The target is a DUF3006 family protein from Natronomonas.

Target sequence: MTLLSGSAVAADAGDTAVVDQVGEEYALIFVEEGGQQEGRLVETTELPEEGRHANAVLREVDGEWTYDEAETERRYEAAQSRFDELSEDL

Starting antibody Fv, each chain numbered sequentially: VH: QVQLQESGPGLVKPSQTLSLSCTVSGGSISISNFSWSWIRQYPGKGLEWIGYINPNGRTFYNPSLKSRITISQHTSENQFSLKLNSVTVADTAVYYCARQLILYSLSEDDNIWGQGTMVTVSS VL: QSVLTQPPSASGSPGQSVTISCTGTSSDVEEYGYISWYQHHPGKAPKLIISEDSSRLSGVPDRFSGSKSGNTASLTVSGLQAEDEAEYYCSSLARSGLLVFGGGTKLTVL

Here is the predicted structure of the unmutated complex.
């Protein structure tokens, strides 16, 4: 039943997902919708090559996932700021 | 050569918070693509996955336990932890930590478990 | 959500074969999930022995074999030996990323 909500959102332009893990045949991504996230296994080859890594931000364009480099870098910088704060404990 | 070891109290009173740590040696907790999992086994019963945390800090929890779980990384100590709130006798179990390639495993090094620690919830 | 069902016990004599079933009750498991098998000797850490339905991990004897047909996976242990006495769990990664275990089967070698 949860599969239906993910498919409907994925059909709309502008859907965003974040790559969580990348395996040899499958990747786990989290599709973001309305402040919520839904996990989804996809074949690794369905991901753009540039986005086959953890924390890559993907955007659905014409039924395919594309790599959003700018948003990936933006989120990395936000996370790096929190990491730098925590690394004072190292 | 990576090894995982659970630690924490063996006895916890009902309604308190169970806190466990997993110490990783022979490898870094920050290594990419691994999930750092907690699993438990009830006395005389089967295994139940609790959840995992990835190196990027993203967590994924068993829905049946989600409201009571917090899994955290402690990178400076090369550890990750489990907190389980509001425990009852039903939470009595052996708790394992593990490093897993959840999407696939090709060798024993891709799925490494600790030896487990018994936690009893009792007055 | 109990999505993986195993018999609670199985038994066989040394040299015989035993098959342990694992039946999915959810389309997430049947359609998209690979089945893995763990061997668990009491007092030790569980050990992954079969992944991706039928792939033996390195170091696992070839008398352990896995297969899957429809929504039922099977672990067959042939040429039973005393050390095969253990608990066996199937597991699956659901399409949502949820990791689930079967209830486990206690294999007794008579």
């Amino acid at each position: 039943m949860t599969l239906l909500s993910g498919s409907a959102v994925a059909a709309d332009a502008g859907d965003t997902a974040v790559v969580d893990q990348v395996g040899e045949e499958y990747a786990l991504i989290f599709v973001e919708e309305g402040g919520q996230q839904e996990g989804r296994l996809v074949e690794t080859t369905e991901l753009p090559e540039e986005g086959r890594h953890a924390n890559a931000v993907l955007r659905e364009v014409d039924g395919e996932w594309t790599y959003d480099e700018a948003e990936t870098e933006r989120r990395y910088e936000a996370a790096q700021s929190r990491f730098d704060e925590l690394s004072e404990d190292l | 050569q990576v090894q995982l070891q659970e630690s924490g109290p063996g006895l916890v009173k009902p309604s308190q918070t169970l806190s466990l740590s997993c110490t990783v040696s022979g490898g870094s907790i920050s290594i990419s693509n691994f999930s750092w999992s907690w699993i438990r086994q009830y006395p005389g019963k089967g295994l139940e996955w609790i959840g995992y945390i990835n190196p990027n800090g993203r967590t994924f929890y068993n829905p049946s336990l989600k409201s009571r779980i917090t899994i955290s990384q402690h990178t400076s100590e090369n550890q990750f932890s489990l907190k389980l709130n509001s425990v009852t006798v039903a939470d009595t179990a052996v708790y394992y930590c593990a490093r897993q390639l959840i999407l696939y495993s090709l060798s024993e090094d891709d799925n490494i478990w600790g030896q487990g620690t018994m936690v009893t919830v009792s007055s | 959500q109990s999505v993986l069902t195993q018999p609670p016990s199985a038994s066989g004599s040394p040299g015989q074969s035993v098959t342990i079933s694992c039946t999915g009750t959810s389309s997430d498991v049947e359609e998209y999930g690979y089945i893995s098998w763990y061997q668990h000797h009491p007092g030790k850490a569980p050990k992954l022995i079969i992944s991706e339905d039928s792939s033996r991990l390195s170091g696992v004897p070839d008398r352990f074999s896995g297969s899957k047909s429809g929504n039922t996976a099977s672990l067959t242990v042939s040429g039973l030996q005393a050390e095969d006495e253990a608990e066996y769990y199937c597991s699956s990664l659901a399409r949502s990323g949820l990791l689930v275990f079967g209830g486990g089967t206690k294999l007794t070698v008579l």

All structures and binding effects here are computed rather than measured, and may be mistaken.

Q: Heavy Asn33 (CDR-H1) grazes target Gln21, while light Gly33 (CDR-L1) has no steady contact. Is heavy Asn33→Asp + light Gly33→Val expected to increase affinity?

A: Yes, an increase is expected, and this design becomes the template for further substitutions. Asp33 hydrogen-bonds through backbone to target Gln21, and Val33 packs against target Tyr26 and Leu41, plausibly covering hydrophobic surface that glycine could not. Either substitution may be responsible.

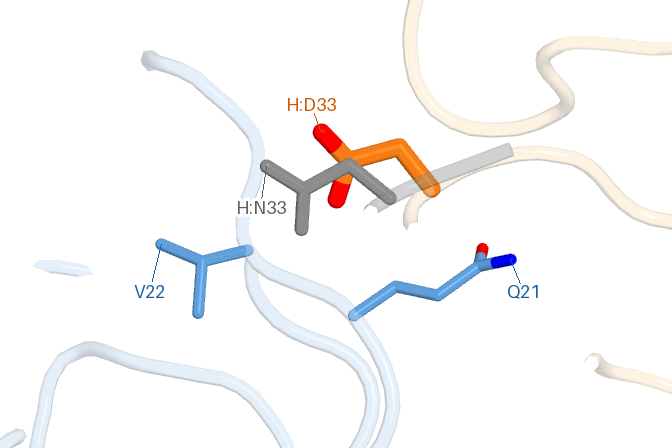
Heavy Asn33→Asp near target Gln21 and Val22, with the old side chain gray, the new one orange and target residues blue. The close-ups each come from a single predicted structure, whose polar contacts are dashed; the text follows the consensus of the predictions, so the two can differ.

Q: Heavy Ser35 (CDR-H1) hydrogen-bonds to target Gln21, and heavy Leu103 (CDR-H3) rests on target Gln21, Val22 and Gly23. Does Ser35→Gly + Leu103→Ile bind worse than the template?

A: Yes, it is predicted to be worse. Ile103 trades target Val22 and Gly23 for Tyr26 and Leu28. Both Gly35 and heavy Asp33 lack the earlier hydrogen bonds to Gln21, a likely cost.

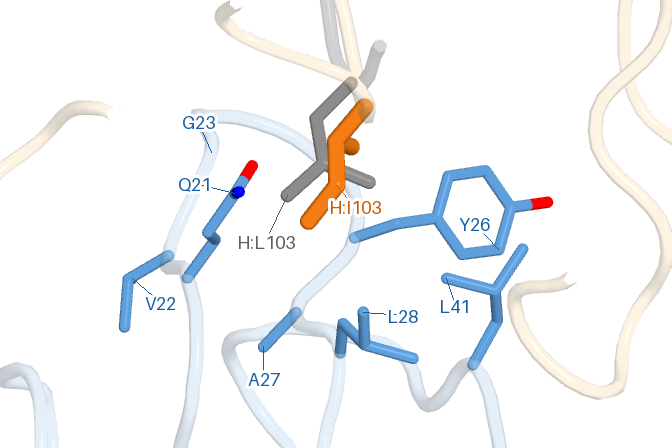
Heavy Leu103→Ile amid target Gln21, Val22, Gly23, Tyr26 and Leu28.

Q: In CDR-L3, light Ala94 brushes target Leu41, and light Ser96 brushes target Gly39 and Arg40. Is Ala94→Leu + Ser96→Asn worth synthesizing for tighter binding?

A: Likely so: predicted binding improves, making this the new template. Both contacts remain faint and do not explain the gain.

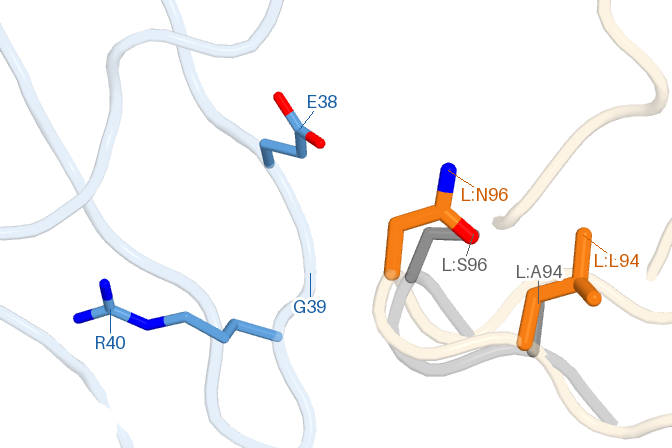
Light Ser96→Asn and Ala94→Leu near target Glu38, Gly39 and Arg40.

Q: Heavy Asn54 (CDR-H2) packs against and hydrogen-bonds to target Asp20, while light Leu94 grazes target Leu41. Could Asn54→Lys + Leu94→Tyr cost the binder some grip?

A: Yes, the modelled grip loosens greatly. Lys54 forms a salt bridge with Asp20, but the pose shifts and heavy Asn56 loses its bond to that aspartate. Tyr94 remains peripheral. Either larger side chain may disturb the fit.

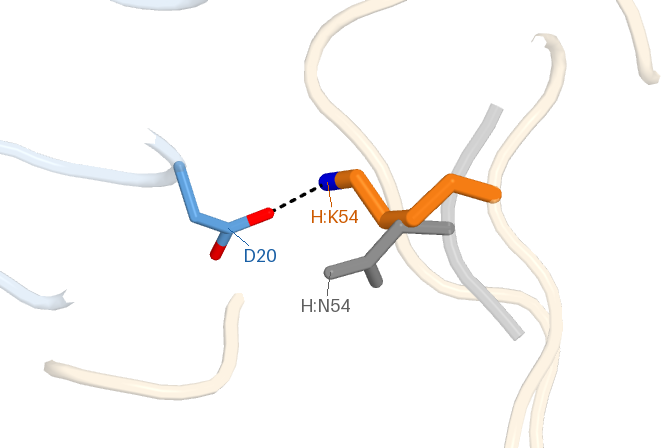
Heavy Asn54→Lys beside target Asp20, with the old binder laid onto the new pose.

Q: Heavy Asn54 engages target Asp20, and light Leu93 (CDR-L3) packs on target Leu41. Asn54→Gln + Leu93→Ile: keep, cut or indifferent?

A: Cut; predicted binding worsens. Ile93 still meets Leu41. Gln54 keeps the hydrogen bond but not the packing, and heavy Asn56 again loses Asp20, suggesting that this site suits the shorter amide.

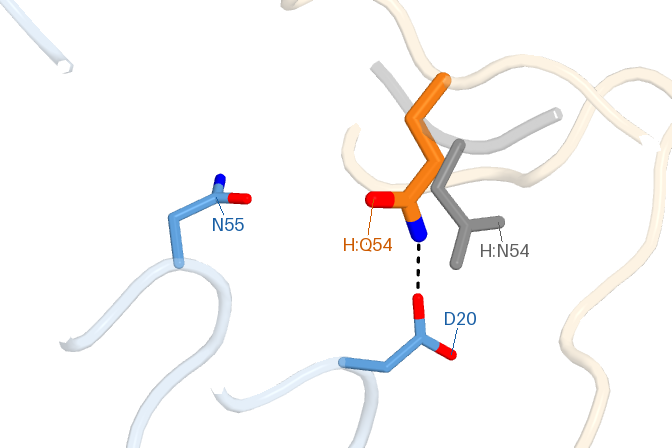
Heavy Asn54→Gln near target Asp20 and Asn55, with the old binder laid onto the new pose.

Q: Heavy Ser35 hydrogen-bonds to target Gln21, which heavy Ile102 (CDR-H3) only skims. Is Ser35→Thr + Ile102→Thr expected to raise affinity?

A: No, a decrease is expected. Both threonines merely skim Gln21. Thr35 retains a hydroxyl, but its added methyl may spoil the bonding geometry.

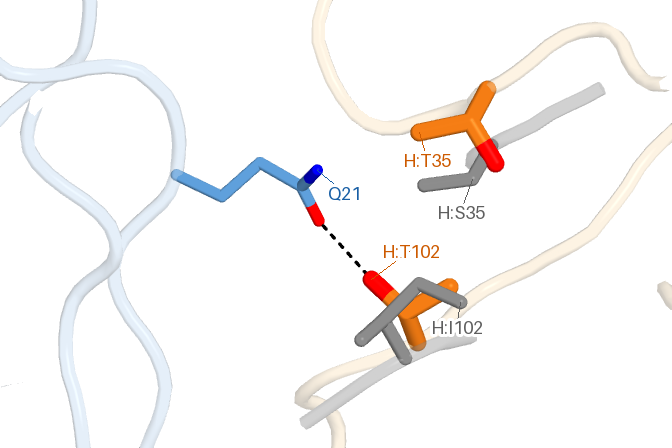
Heavy Ile102→Thr and Ser35→Thr around target Gln21.

Q: In CDR-H2, heavy Tyr52 grazes target Leu28, and heavy Phe60 covers target Leu28 and Phe30. Is Tyr52→His + Phe60→Met a weaker binder than the template?

A: No, it is predicted to be about equivalent, and the template stands. His52 has no steady contact, while Met60 keeps only Phe30. A flexible hydrophobic side chain may be an adequate substitute for the ring.

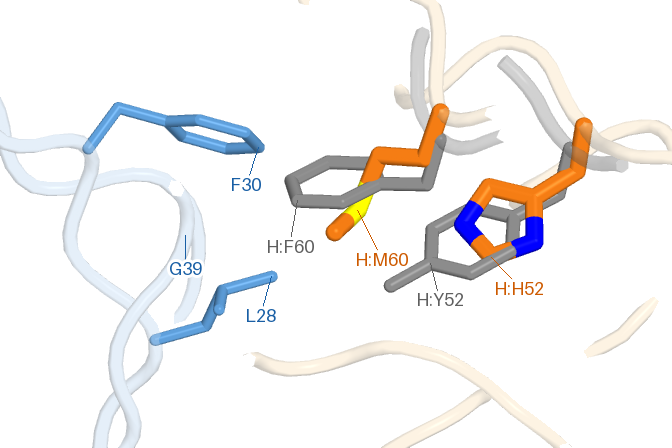
Heavy Phe60→Met and Tyr52→His near target Leu28, Phe30 and Gly39.

Q: Heavy Tyr52 lightly touches target Leu28, and light Gly97 (CDR-L3) lightly touches target Leu28 and Leu41. Is Tyr52→Phe + Gly97→Ser worth making?

A: No, it is predicted to bind far worse. Phe52 reaches target Phe30 and Ser97 meets target Gly39, but heavy Asn54 and Leu103 lose packing on target Asp20 and Gly23, respectively. The new contacts may displace more useful ones.

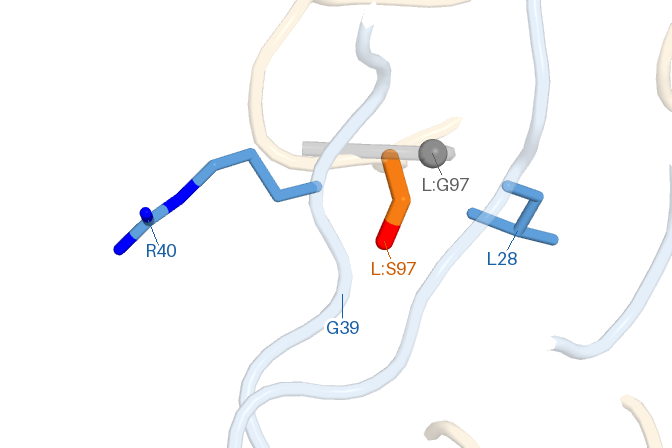
Light Gly97→Ser beside target Leu28, Gly39 and Arg40.

Q: Heavy Ser32 and Phe34 (CDR-H1) both brush target Gln21. Could Ser32→Lys + Phe34→Ser loosen the grip?

A: No, the computed grip stays much as before, so the template is retained. Lys32 has no steady contact and Ser34 still brushes Gln21. Neither original side chain seems essential.

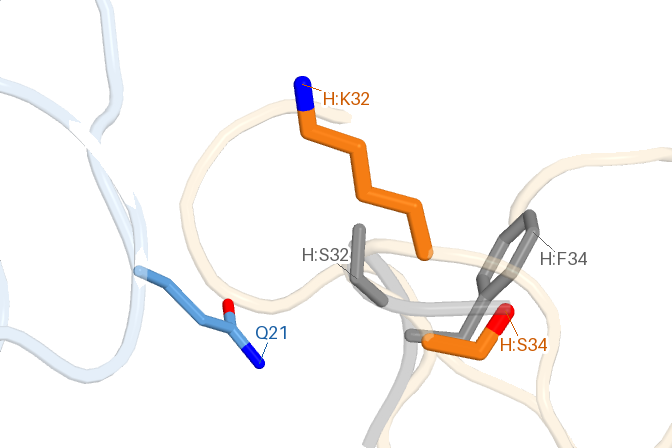
Heavy Phe34→Ser and Ser32→Lys near target Gln21.

Q: Light Gly97 sits just within reach of target Leu28 and Leu41. Gly97→Ile: keep, cut or indifferent?

A: Cut; predicted binding falls sharply. Ile97 packs on target Leu28, Phe30, Gly39, Arg40 and Leu41, yet heavy Asn54, Phe60 and Leu103 all lose packing. As with serine, a side chain here may wedge the partners apart or distort a loop that needs glycine.

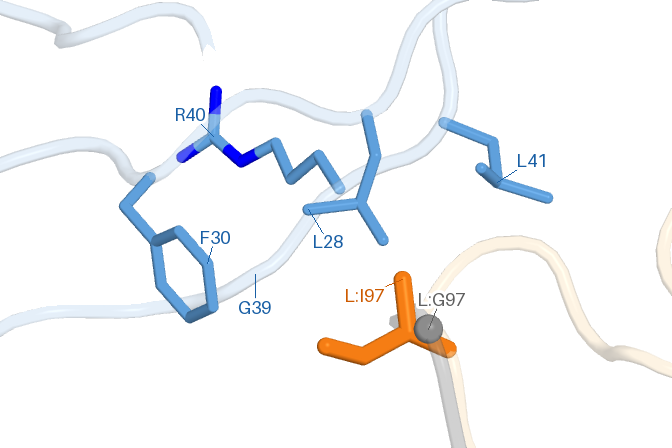
Light Gly97→Ile among target Leu28, Phe30, Gly39, Arg40 and Leu41.

Q: Light Leu94 makes only glancing contact with target Leu41. Is Leu94→Val expected to increase affinity?

A: No, a decrease is expected. Valine makes the same faint contact, so the interface offers no explanation. Leucine may help shape CDR-L3.

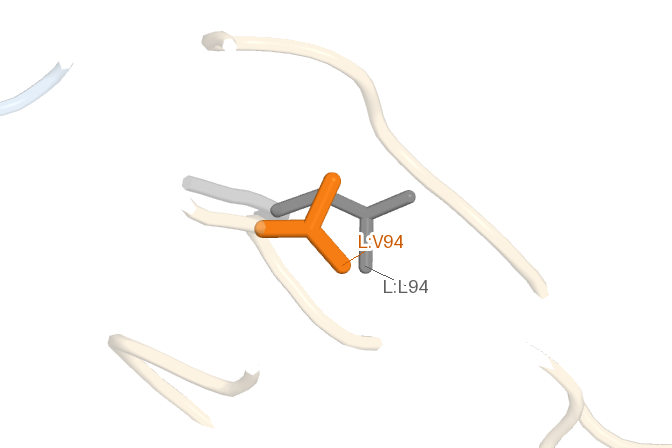
Light Leu94→Val, with no target residue close enough to be drawn.

Q: Heavy Asp33 and Ser35 both hydrogen-bond to target Gln21, the former through backbone. Does Asp33→Gly + Ser35→Tyr bind less well than the template?

A: Yes, the prediction is worse. Gly33 keeps its bond, while Tyr35 leaves Gln21 to bond with target Asp20 and pack on target Leu28. The ring may crowd CDR-H2, since heavy Asn54 and Asn56 both lose Asp20 contacts.

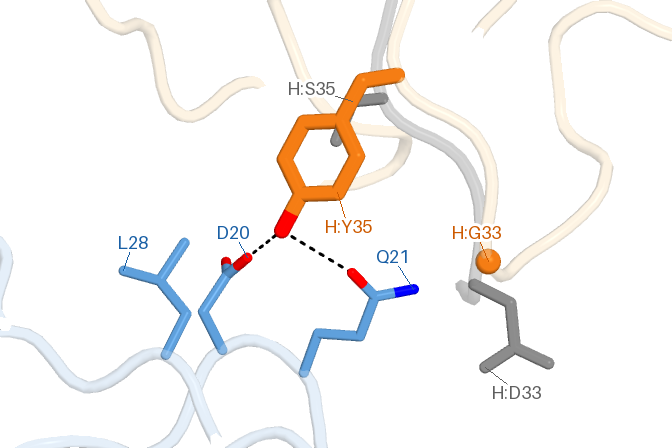
Heavy Ser35→Tyr and Asp33→Gly near target Asp20, Gln21 and Leu28.

Q: Heavy Asp33 holds target Gln21 by a backbone hydrogen bond, and light Leu93 lies against target Leu41. Is Asp33→Tyr + Leu93→Phe worth synthesizing?

A: No, predicted binding is much weaker. Tyr33 loses the bond, while Phe93 still packs on Leu41. The lost bond or the bulk of either ring could be responsible.

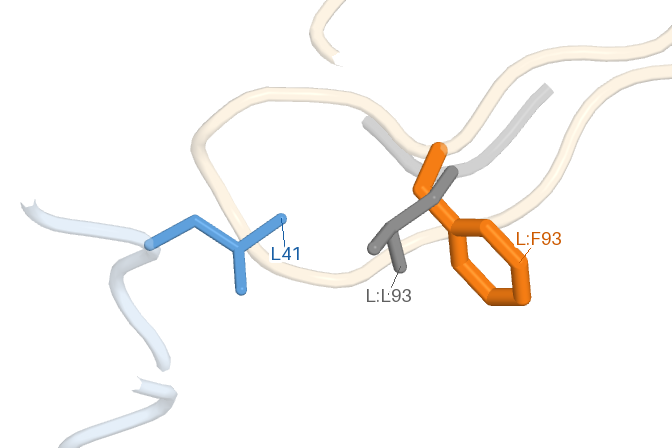
Light Leu93→Phe beside target Leu41.

Q: Heavy Ser32 skims target Gln21, and light Asn96 skims target Gly39 and Arg40. Could Ser32→Leu + Asn96→Phe cost some grip?

A: Yes, the modelled loss is large. Leu32 only brushes target Asn55, and Phe96 brushes target Glu38 through Arg40. Neither hydrophobe packs well, and despite new bonds elsewhere, heavy Asn54 and Asn56 lose contacts with target Asp20, which may contribute.

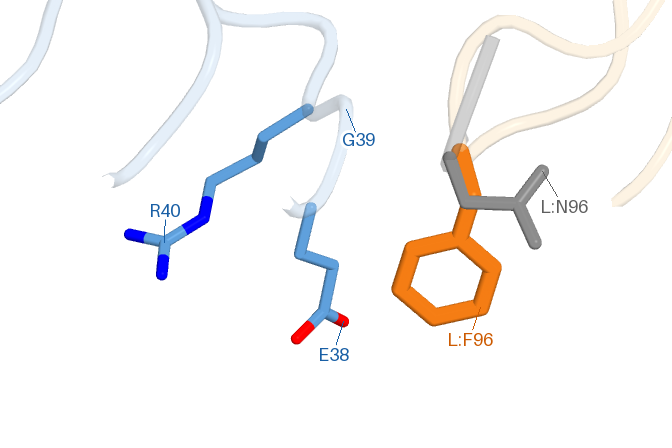
Light Asn96→Phe near target Glu38, Gly39 and Arg40.

Q: Heavy Asp33 bonds to target Gln21, while light Leu94 grazes target Leu41. Asp33→Gly + Leu94→Ala: keep, cut or indifferent?

A: Cut; computed binding worsens greatly. Ala94 remains marginal, and this time Gly33 loses the backbone bond. Both loops may be less well held in shape.

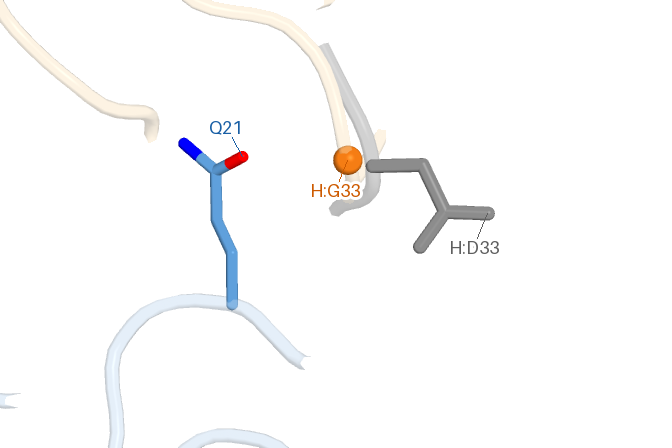
Heavy Asp33→Gly next to target Gln21.

Q: With those same Gln21 and Leu41 contacts in the template, is heavy Asp33→Ala + light Leu94→Ile expected to increase affinity?

A: No, a decrease is expected. Ala33 loses the backbone bond, and Ile94 still only grazes Leu41. Aspartate may help position the loop, though the two effects cannot be separated.

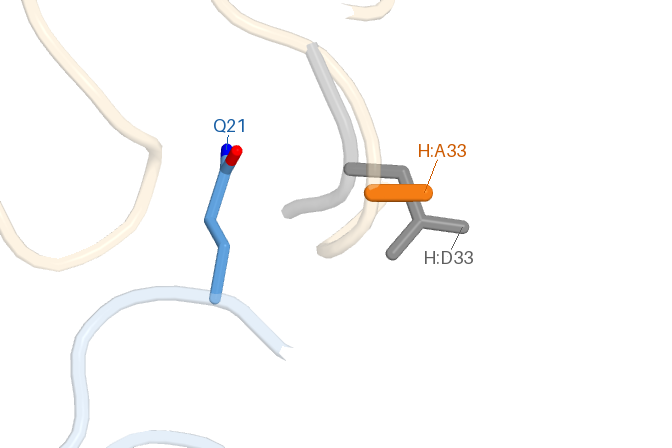
Heavy Asp33→Ala next to target Gln21.

Q: Heavy Phe60 packs against target Leu28 and Phe30. Is Phe60→Ile worse at binding than the template?

A: No, it is predicted to be better and becomes the template. Ile60 keeps both contacts. Heavy Ser32 and Phe34 gain backbone hydrogen bonds to target Gln21, and heavy Asn56 switches from target Asp20 to Asn55. The smaller hydrophobe may let the heavy chain settle more snugly.

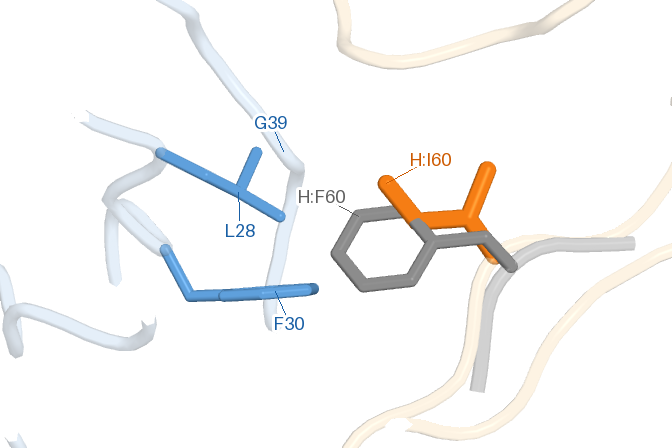
Heavy Phe60→Ile beside target Leu28, Phe30 and Gly39.

The best design carries heavy Asn33→Asp + Phe60→Ile and light Gly33→Val + Ala94→Leu + Ser96→Asn. It is predicted to bind far better than the start, with a confidently modelled interface.

Final sequence: VH: QVQLQESGPGLVKPSQTLSLSCTVSGGSISISDFSWSWIRQYPGKGLEWIGYINPNGRTIYNPSLKSRITISQHTSENQFSLKLNSVTVADTAVYYCARQLILYSLSEDDNIWGQGTMVTVSS VL: QSVLTQPPSASGSPGQSVTISCTGTSSDVEEYVYISWYQHHPGKAPKLIISEDSSRLSGVPDRFSGSKSGNTASLTVSGLQAEDEAEYYCSSLLRNGLLVFGGGTKLTVL

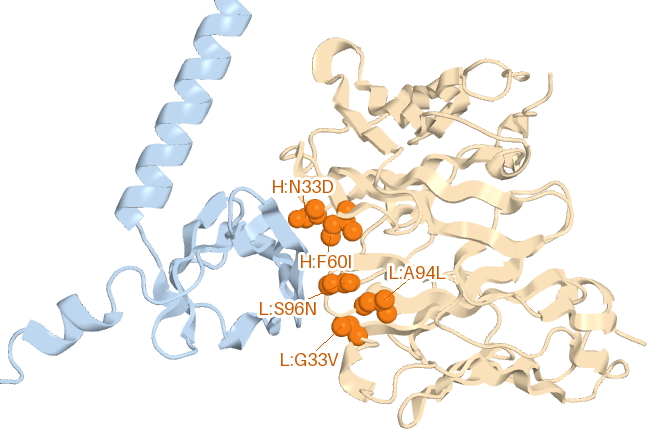
The final complex, with the target pale blue, the binder pale orange and side chains that differ from the start as orange spheres.

The predictions favor polar partners for target Asp20 and Gln21. Heavy Asn54 hydrogen-bonds to Asp20 and heavy Arg58 forms a salt bridge with it, while heavy residues 32 to 34 hold Gln21 through backbone bonds. Aspartate is preferred at heavy 33 and serine at heavy 35, though both were only changed in pairs.

On the target's hydrophobic surface, they favor medium aliphatic side chains: heavy Ile60 on Leu28 and Phe30, heavy Leu103 along Gln21 to Gly23 and Tyr26, light Val33 on Tyr26 and Leu41, and light Leu93 on Leu41. Light Tyr34 bonds to target Glu25, light Arg95 pairs backbones with target Leu41, and light 94 does best as leucine despite little contact.

The predictions argue most clearly against replacing light Gly97. Designs with longer side chains at heavy 54, or aromatic rings at heavy 33 or 35 or light 93, 94 or 96, also fare worse. An added contact offers no predicted benefit when it disturbs the surrounding fit.